User: The target is BppU N-terminal domain-containing protein, possibly just one domain of it: MATDKIRLVQGDTAPQLQLSLTDQRTRRPLDLSAPGTTARLLFREVGADIVKATMPCFAIAGYVDPETGDVDYRPPYDVAGRGGRLAMDWSADALDTAGEFEGEVEVTFPDGRIQTAFAILKFQVREQF

The starting nanobody, numbered sequentially along its chain, is: QVQLVESGGGLVQAGGSLRLSCAASGYTDDFSNIGWFRQAPGKEREGVAAMNLGRGTPLYADSVKGRFTISRDKGKNTVYLQMDSLKPEDTATYYCAAYSVTSDDISIYHWGQGTQVTVSS

A model of the two together, with the target as the first chain:
């Protein structure tokens, strides 16, 4: 599946990004519910060497079926993070420039292990009229 | 920029009815779904009712099926939640959200500010 670009407007931080992470080995939701688990999105312009912004992600309940739009709160989605679900609010310094951007999600587990999500998120930030 | 404004919340006795409204402005083609979510004190936010804007087929949480009805005004960017046979457990802040699923693992939400619904016994 080709990932459609996530379309945003310069300066418009109101949209909340929600993500579903899976364990690539087991193909099951990545359990993020252990206390002390943290996640962040590393956000940079395509082709840049430098991360532009790093934004924390927080664990949430609920899963959105990509085919139907149904919202499912049954286990594992009944406990924040157990179903691999994260939300992220945009910082002002992430979206202050129009352009093409990409994001990478990094999870740090309580034992210090770091797991980076394999898929690169793609964003287009258009100028505000 | 998408803005969502909820109205219609309030205090009602058990068994009563309320109708919530969500006025959307700044709509873009990126959103395919709109819905109602609620959050009671000490609980996680949960989906209540939603509809796909293209197909128009409504979806409901099991706890509200048969009591709540989501609908929209075709000529307006307004979505409604008719809540009948209200119970004290329906007490929550109700949020309107417009959202899209951009890939299997990603969704984008625009949230309203919320409107309080309190159901007294």
């Amino acid at each position: 599946m080709a990932t459609d670009k996530i379309r945003l407007v310069q300066g418009d931080t109101a949209p909340q990004l929600q993500l579903s992470l899976t364990d690539q080995r087991t193909r099951r939701p990545l359990d993020l519910s252990a206390p002390g688990t943290t996640a962040r999105l590393l956000f940079r312009e395509v082709g840049a060497d430098i991360v532009k912004a790093t934004m924390p992600c927080f664990a949430i309940a609920g899963y959105v079926d990509p085919e139907t739009g149904d919202v499912d709160y049954r286990p594992p989605y009944d406990v924040a993070g157990r179903g691999g679900r994260l939300a992220m609010d945009w910082s002002a310094d992430a979206l202050d420039t129009a352009g093409e951007f990409e994001g990478e999600v990094e999870v740090t587990f309580p034992d210090g292990r770091i797991q980076t999500a394999f898929a690169i998120l793609k964003f287009q930030v258009r100028e505000q009229f | 920029q998408v803005q969502l404004v909820e109205s219609g919340g309030g205090l009602v006795q058990a068994g009563g009815s309320l109708r919530l409204s969500c006025a959307a402005s700044g709509y873009t083609d990126d959103f395919s779904n709109i819905g109602w979510f609620r959050q009671a004190p000490g609980k996680e936010r949960e989906g209540v009712a939603a509809m796909n804007l293209g197909r128009g087929t409504p979806l409901y949480a099991d706890s509200v099926k048969g009591r709540f009805t989501i609908s929209r005004d075709k000529g307006k960017n307004t979505v409604y939640l008719q809540m009948d046979s209200l119970k004290p457990e329906d007490t929550a802040t109700y949020y309107c959200a417009a959202y899209s699923v951009t890939s299997d693992d990603i969704s984008i939400y625009h949230w309203g500010q919320g409107t309080q619904v309190t159901v007294s016994s």

Every structure and binding outcome here is a computed prediction, with nothing measured. What does I108S do?

Advisor: Predicted binding is much weaker. The binder's Ile108, in CDR3, rests against the target's Ile6 and Leu17, both on strands. With serine, the complex cannot be modelled confidently. A small polar side chain probably leaves that hydrophobic patch uncovered. The starting design remains the current lead.

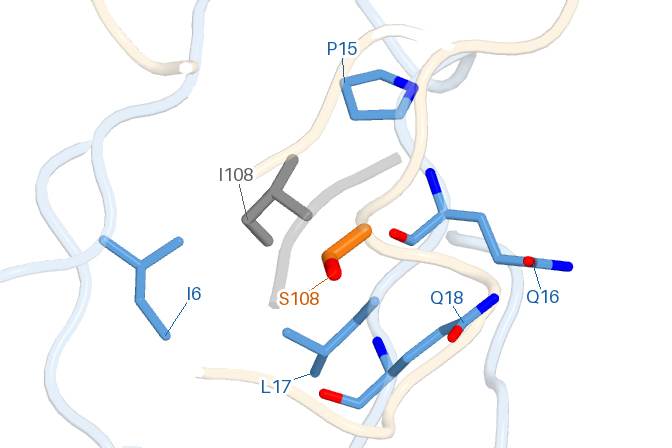
I108S laid onto the earlier pose, with the old side chain gray, the new one orange and target residues, including Ile6 and Leu17, blue. Here and below, any dashes link polar atoms that lie close in one sampled model; the text follows the consensus of the predictions, so the two can differ.

User: What about N33S together with S107A?

Advisor: The pair ranks lower and is dropped. The binder's Asn33, in CDR1, only grazes the target's Thr68 and Gly69, while Ser107, in CDR3, forms a backbone-to-backbone hydrogen bond with the target's Gln18. Alanine could in principle keep that bond, but the variant has no reliable pose, and neither change can be singled out.

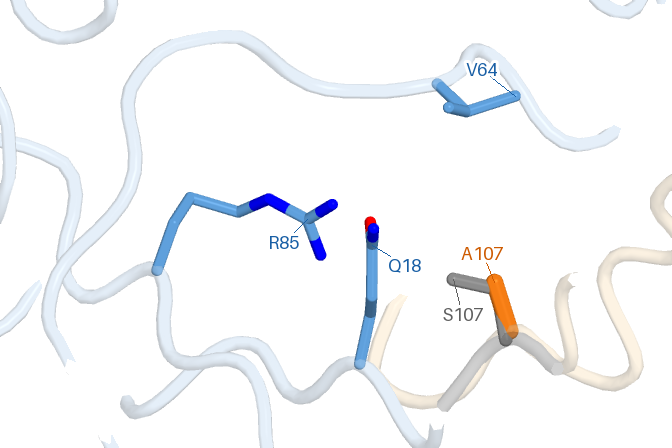
S107A with the target's Gln18, Val64 and Arg85.

User: How do Y99R and S103G fare, both in CDR3?

Advisor: They weaken predicted binding, so neither is kept. The binder's Tyr99 lies against the target's Val64 and hydrogen-bonds to the backbone of Gly69, whereas Ser103 just brushes the target's Pro66. The new pose is uncertain. Arginine may fit poorly where the ring sat, or glycine may loosen the loop.

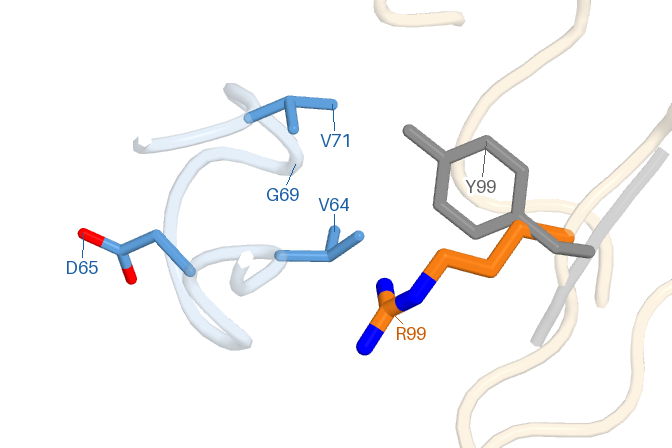
Y99R with the target's Val64, Gly69 and Val71.

User: The next step combines Y109K and H110L.

Advisor: That design ranks far lower and is set aside. In CDR3, Tyr109 pairs its backbone with the target's Gln16 and leans on Gln18, and His110 touches the target's loop residue Pro15. Both rings go at once and no dependable pose emerges, so this step cannot separate their roles.

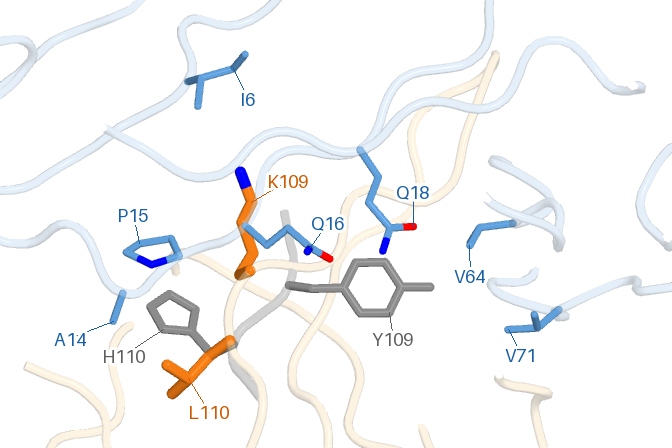
Y109K and H110L laid onto the earlier pose, with the target's Pro15, Gln16 and Gln18.

User: What happens with I106L?

Advisor: Predicted binding is weaker, and isoleucine stays. This CDR3 side chain nestles among the target's Ile6, Leu19 and Leu121. Leucine is the same size and similarly hydrophobic, yet leaves the binder's placement uncertain. Shape may matter, as may the preference of isoleucine, branched next to the backbone, for an extended strand.

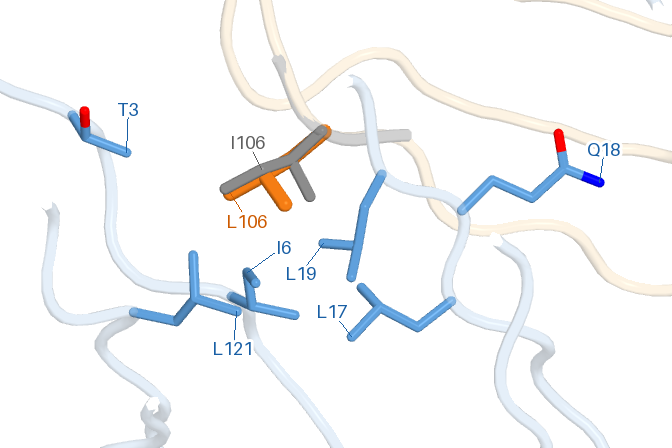
I106L with the target's Ile6, Leu19 and Leu121.

User: And Y109K on its own?

Advisor: It ranks far lower and is not carried forward. No trustworthy pose forms, so this change is enough for a large loss without H110L. Lysine could still offer its backbone to the target's Gln16, which suggests the trouble lies in putting a flexible, charged side chain where tyrosine covered Gln18.

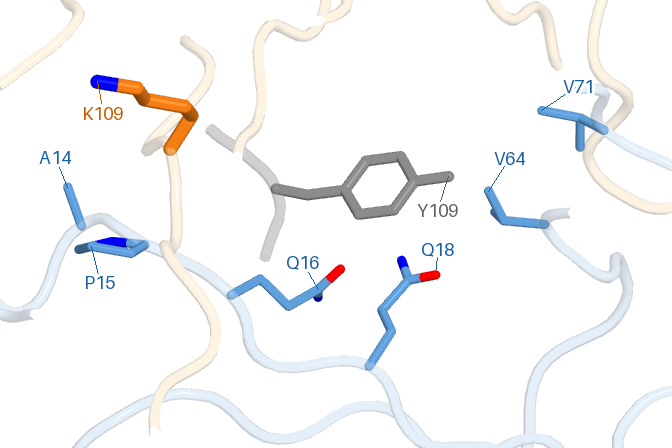
Y109K laid onto the earlier pose, with the target's Gln16, Gln18, Val64 and Val71.

User: What does D104V do?

Advisor: The design ranks lower, so the current lead stands. The binder's Asp104, in CDR3, has only a glancing contact with the target's Met1, and the valine variant is not placed with confidence. The contacts do not explain the loss, though aspartate often suits turns better than valine does.

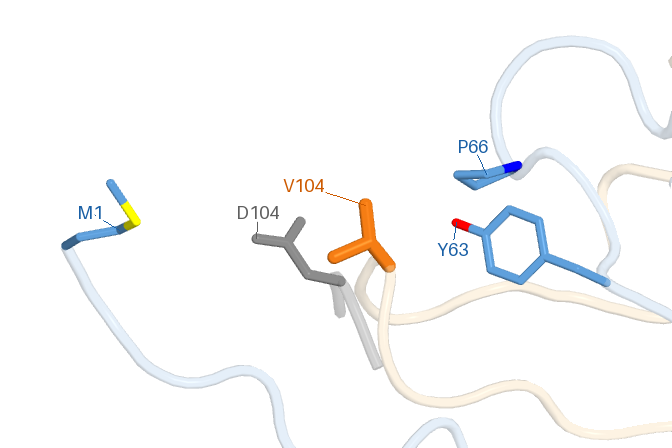
D104V with the target's Met1, Tyr63 and Pro66.

User: How about D30E with Y109M?

Advisor: Predicted binding is essentially unchanged, and the pair is not adopted. Position 30, in CDR1, has no lasting target contact with either side chain. Met109 keeps tyrosine's backbone bond to the target's Gln16 and its contact with Gln18. A ring therefore seems dispensable here, and methionine may succeed where lysine does not because it is uncharged.

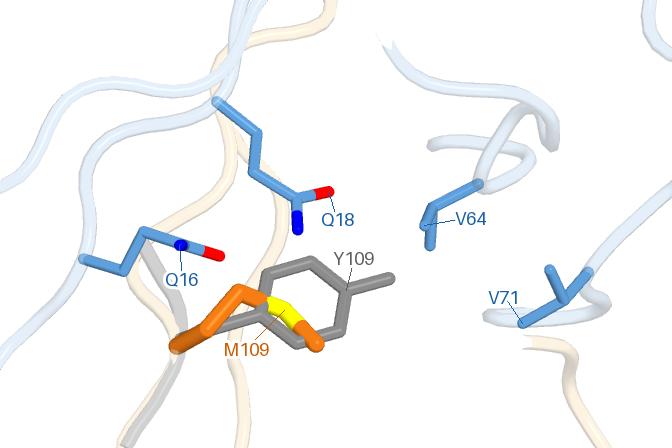
Y109M with the target's Gln16, Gln18, Val64 and Val71.

User: What comes of I108Q?

Advisor: Much weaker predicted binding, so it is discarded. The binder's Ile108 covers the target's Ile6 and Leu17, and glutamine, like serine, yields no reliable pose. Since glutamine has ample bulk, the two results together suggest that this patch needs a nonpolar partner.

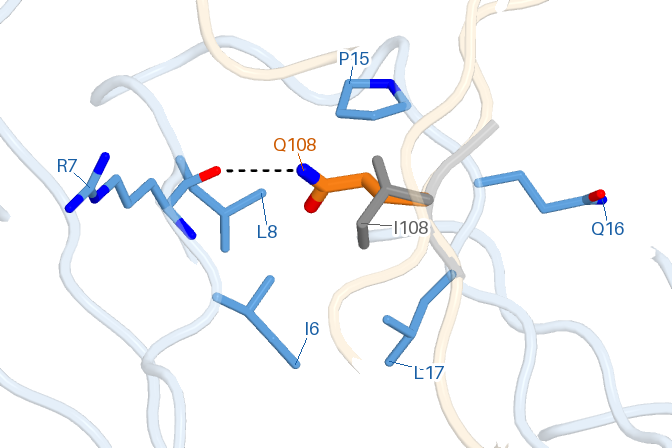
I108Q with the target's Ile6, Pro15 and Leu17.

User: And Y109W?

Advisor: Predicted binding is much stronger, and this becomes the current lead. Trp109 keeps the backbone bond to the target's Gln16 and the contact with Gln18, then adds a hydrogen bond to Gln18 and reaches Val64. Its larger ring, which carries a hydrogen-bond donor, appears to suit a surface that is part polar and part hydrophobic. The gain comes even though the binder's framework Glu46 loses contact with the target's Tyr73.

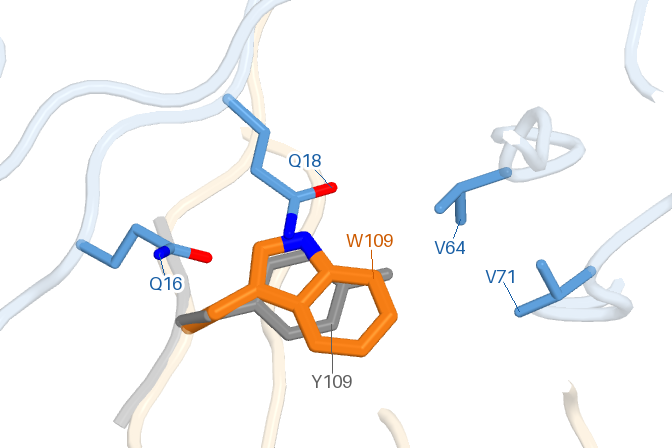
Y109W with the target's Gln16, Gln18, Val64 and Val71.

User: What does S107E do to the current lead?

Advisor: It ranks about level, so serine stays. The binder's Glu107 retains the backbone bond to the target's Gln18, touches Val64 and forms a salt bridge with Arg85. The extra contacts bring no clear gain, perhaps because the cost of drawing charged groups out of water offsets their attraction.

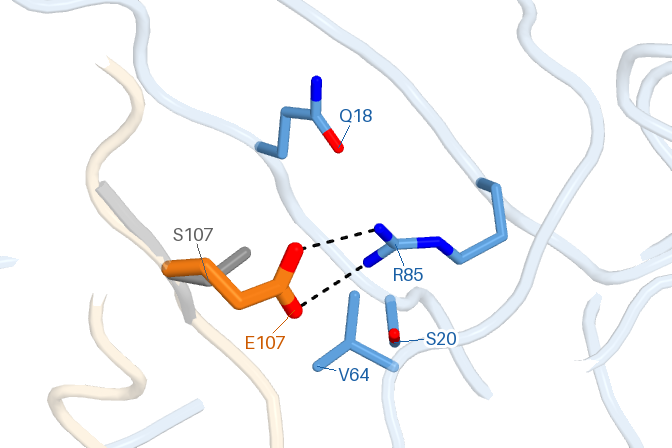
S107E with the target's Gln18, Val64 and Arg85.

User: What about L59E plus S107R?

Advisor: Together they rank far lower, and both are dropped. The binder's Leu59, in CDR2, sits against the target's Asp70, and Ser107 bonds to the backbone of Gln18. The variant's pose is unreliable, but each change could bring like charges together: Glu59 by the target's Asp70, and Arg107 by its Arg85. Either or both may be responsible.

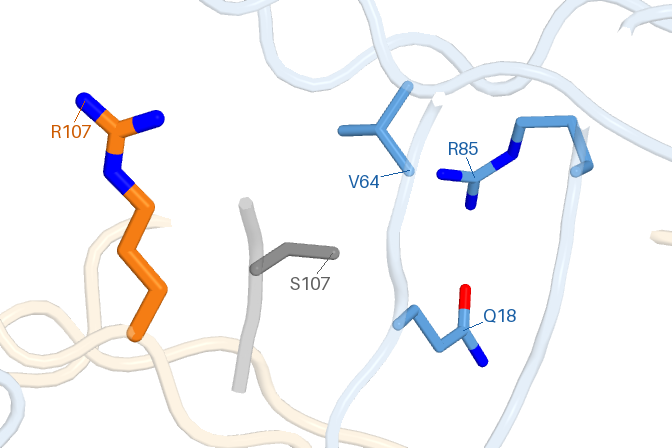
S107R laid onto the earlier pose, with the target's Gln18, Val64 and Arg85.

User: The next step pairs R55P with S107A.

Advisor: Predicted binding is far weaker, leaving the current lead in place. The binder's Arg55, in CDR2, only skims the target's Glu67 and Thr68, while Ser107 pairs with the backbone of Gln18. The variant has no dependable pose. Proline could distort CDR2, but S107A appears in both this losing pair and an earlier one, and is never tested alone.

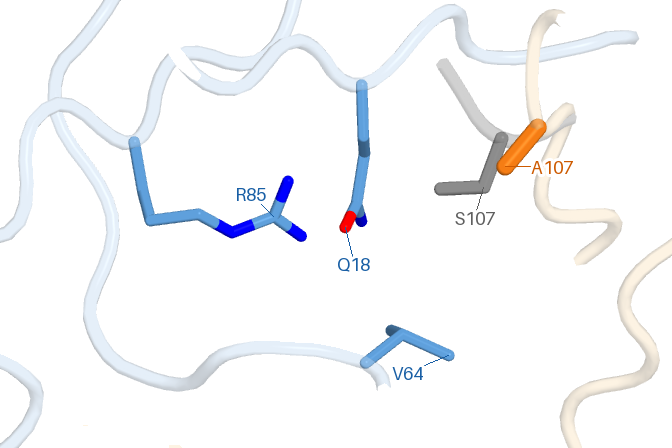
S107A laid onto the earlier pose, with the target's Gln18, Val64 and Arg85.

User: How do V101I and I108L fare?

Advisor: They rank higher and both enter the current lead. In CDR3, Val101 touched the target's Pro66, and the larger Ile101 also reaches Val64. Ile108 had steady contact only with the target's Ile6 in the previous lead, whereas Leu108 meets Ile6, Pro15 and Leu17. Both changes seem to cover more hydrophobic surface, though the credit cannot be divided.

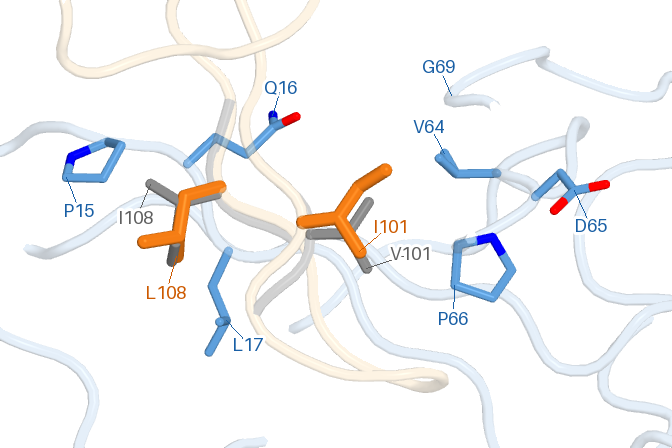
I108L and V101I with the target's Pro15, Leu17, Val64 and Pro66.

User: What happens with G54R?

Advisor: Predicted binding is stronger, and the change joins the current lead. Neither glycine nor arginine at this CDR2 position makes steady contact with the target, and the binder's Ile101 loses its contact with the target's Val64. The contacts do not account for the gain. An indirect effect on loop shape or overall charge is possible.

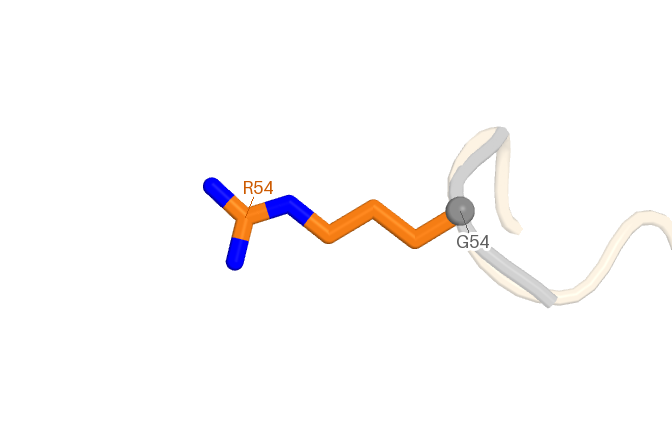
G54R, with no target residue close enough to be drawn.

User: And Y99F with I101L?

Advisor: This pair ranks much lower and is not kept. The binder's Tyr99 hydrogen-bonded to the backbone of the target's Gly69. Phe99, lacking the hydroxyl, loses that bond, though it touches Val64, Gly69 and Val71. Leu101 keeps the target's Pro66 but trades Gly69 for Val64, and the binder's Asn33 loses a hydrogen bond to the backbone of the target's Thr68. The added hydrophobic contact apparently cannot replace those bonds, but neither change is isolated.

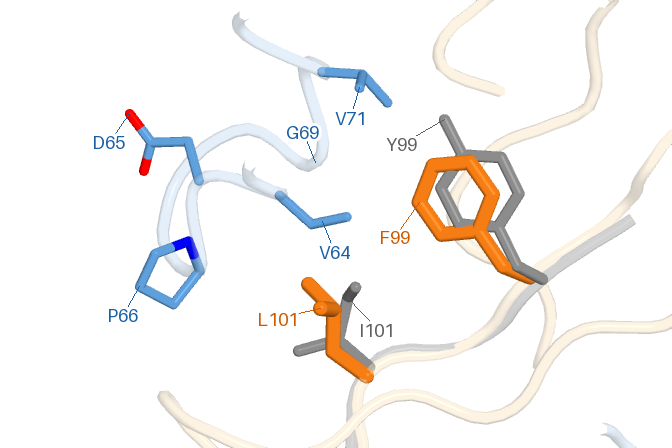
I101L and Y99F with the target's Val64, Pro66, Gly69 and Val71.

User: What does N33A do?

Advisor: It weakens predicted binding, so asparagine stays. In the current lead, the binder's Asn33 hydrogen-bonds to the backbone of the target's Thr68 and touches Gly69, and alanine does neither. The binder's Tyr99 gains contact with the target's Val64 and Val71, while Ile101 shifts from Gly69 to Val64. Again, extra hydrophobic contact seems a poor exchange for a polar anchor.

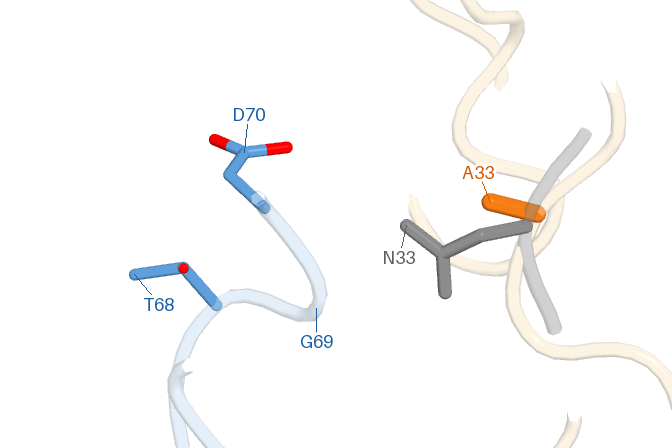
N33A with the target's Thr68, Gly69 and Asp70.

User: How about D105S?

Advisor: The ranking hardly moves, and aspartate is retained. At this CDR3 position, both residues touch the target's Ser20 and pair with its backbone. Serine adds a contact with the target's Phe118, while the binder's Ile106 loses the target's Leu19. The backbone bond probably matters more here than the charge.

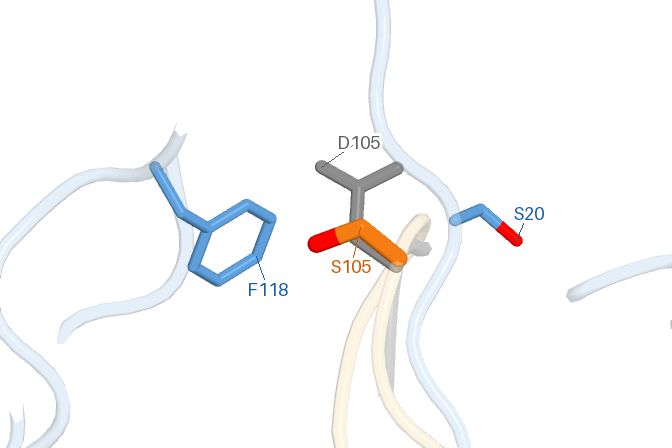
D105S with the target's Ser20 and Phe118.

User: Which design ranks highest overall, and what does this target want from a binder?

Advisor: The top design carries G54R, V101I, I108L and Y109W. It has a confidently modelled interface and much stronger predicted binding than the start. Its sequence is: QVQLVESGGGLVQAGGSLRLSCAASGYTDDFSNIGWFRQAPGKEREGVAAMNLRRGTPLYADSVKGRFTISRDKGKNTVYLQMDSLKPEDTATYYCAAYSITSDDISLWHWGQGTQVTVSS

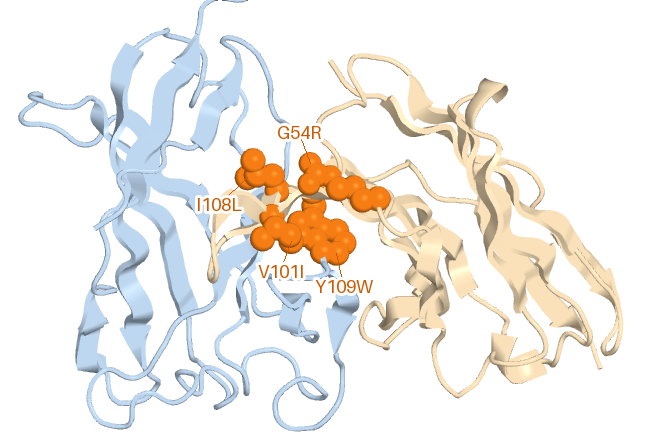
The whole final complex, with the target pale blue, the binder pale orange and the side chains that differ from the start as orange spheres.

The predictions favor a CDR3 that runs alongside a target strand, with the backbones of binder residues 105, 107 and 109 bonded to the target's Ser20, Gln18 and Gln16. Between them, hydrophobic side chains cover the target's Ile6, Leu17, Leu19 and Leu121: isoleucine at 106, and leucine or isoleucine at 108. Tryptophan is preferred at 109, where it bonds to the target's Gln18 and, in the final model, touches Val71. Positions 105 and 107 allow some polar alternatives.

Around the target's Pro66 to Gly69, the predictions favor the binder's Asn33 and Tyr99 as hydrogen-bond partners for the backbone, with Ile101 alongside. The binder's Leu59 meets the target's Asp70, and framework residues add contacts with Gln16, Val71, Tyr73 and Ala80. Arg54 is favored for reasons the contacts leave open.

The changes to avoid, by these predictions, are polar side chains at 108, lysine at 109, leucine at 106, valine at 104 and removal of the Asn33 amide. Less certainly, since the evidence comes from paired changes, so are replacing Tyr99 and placing like charges beside the target's Asp70 or Arg85.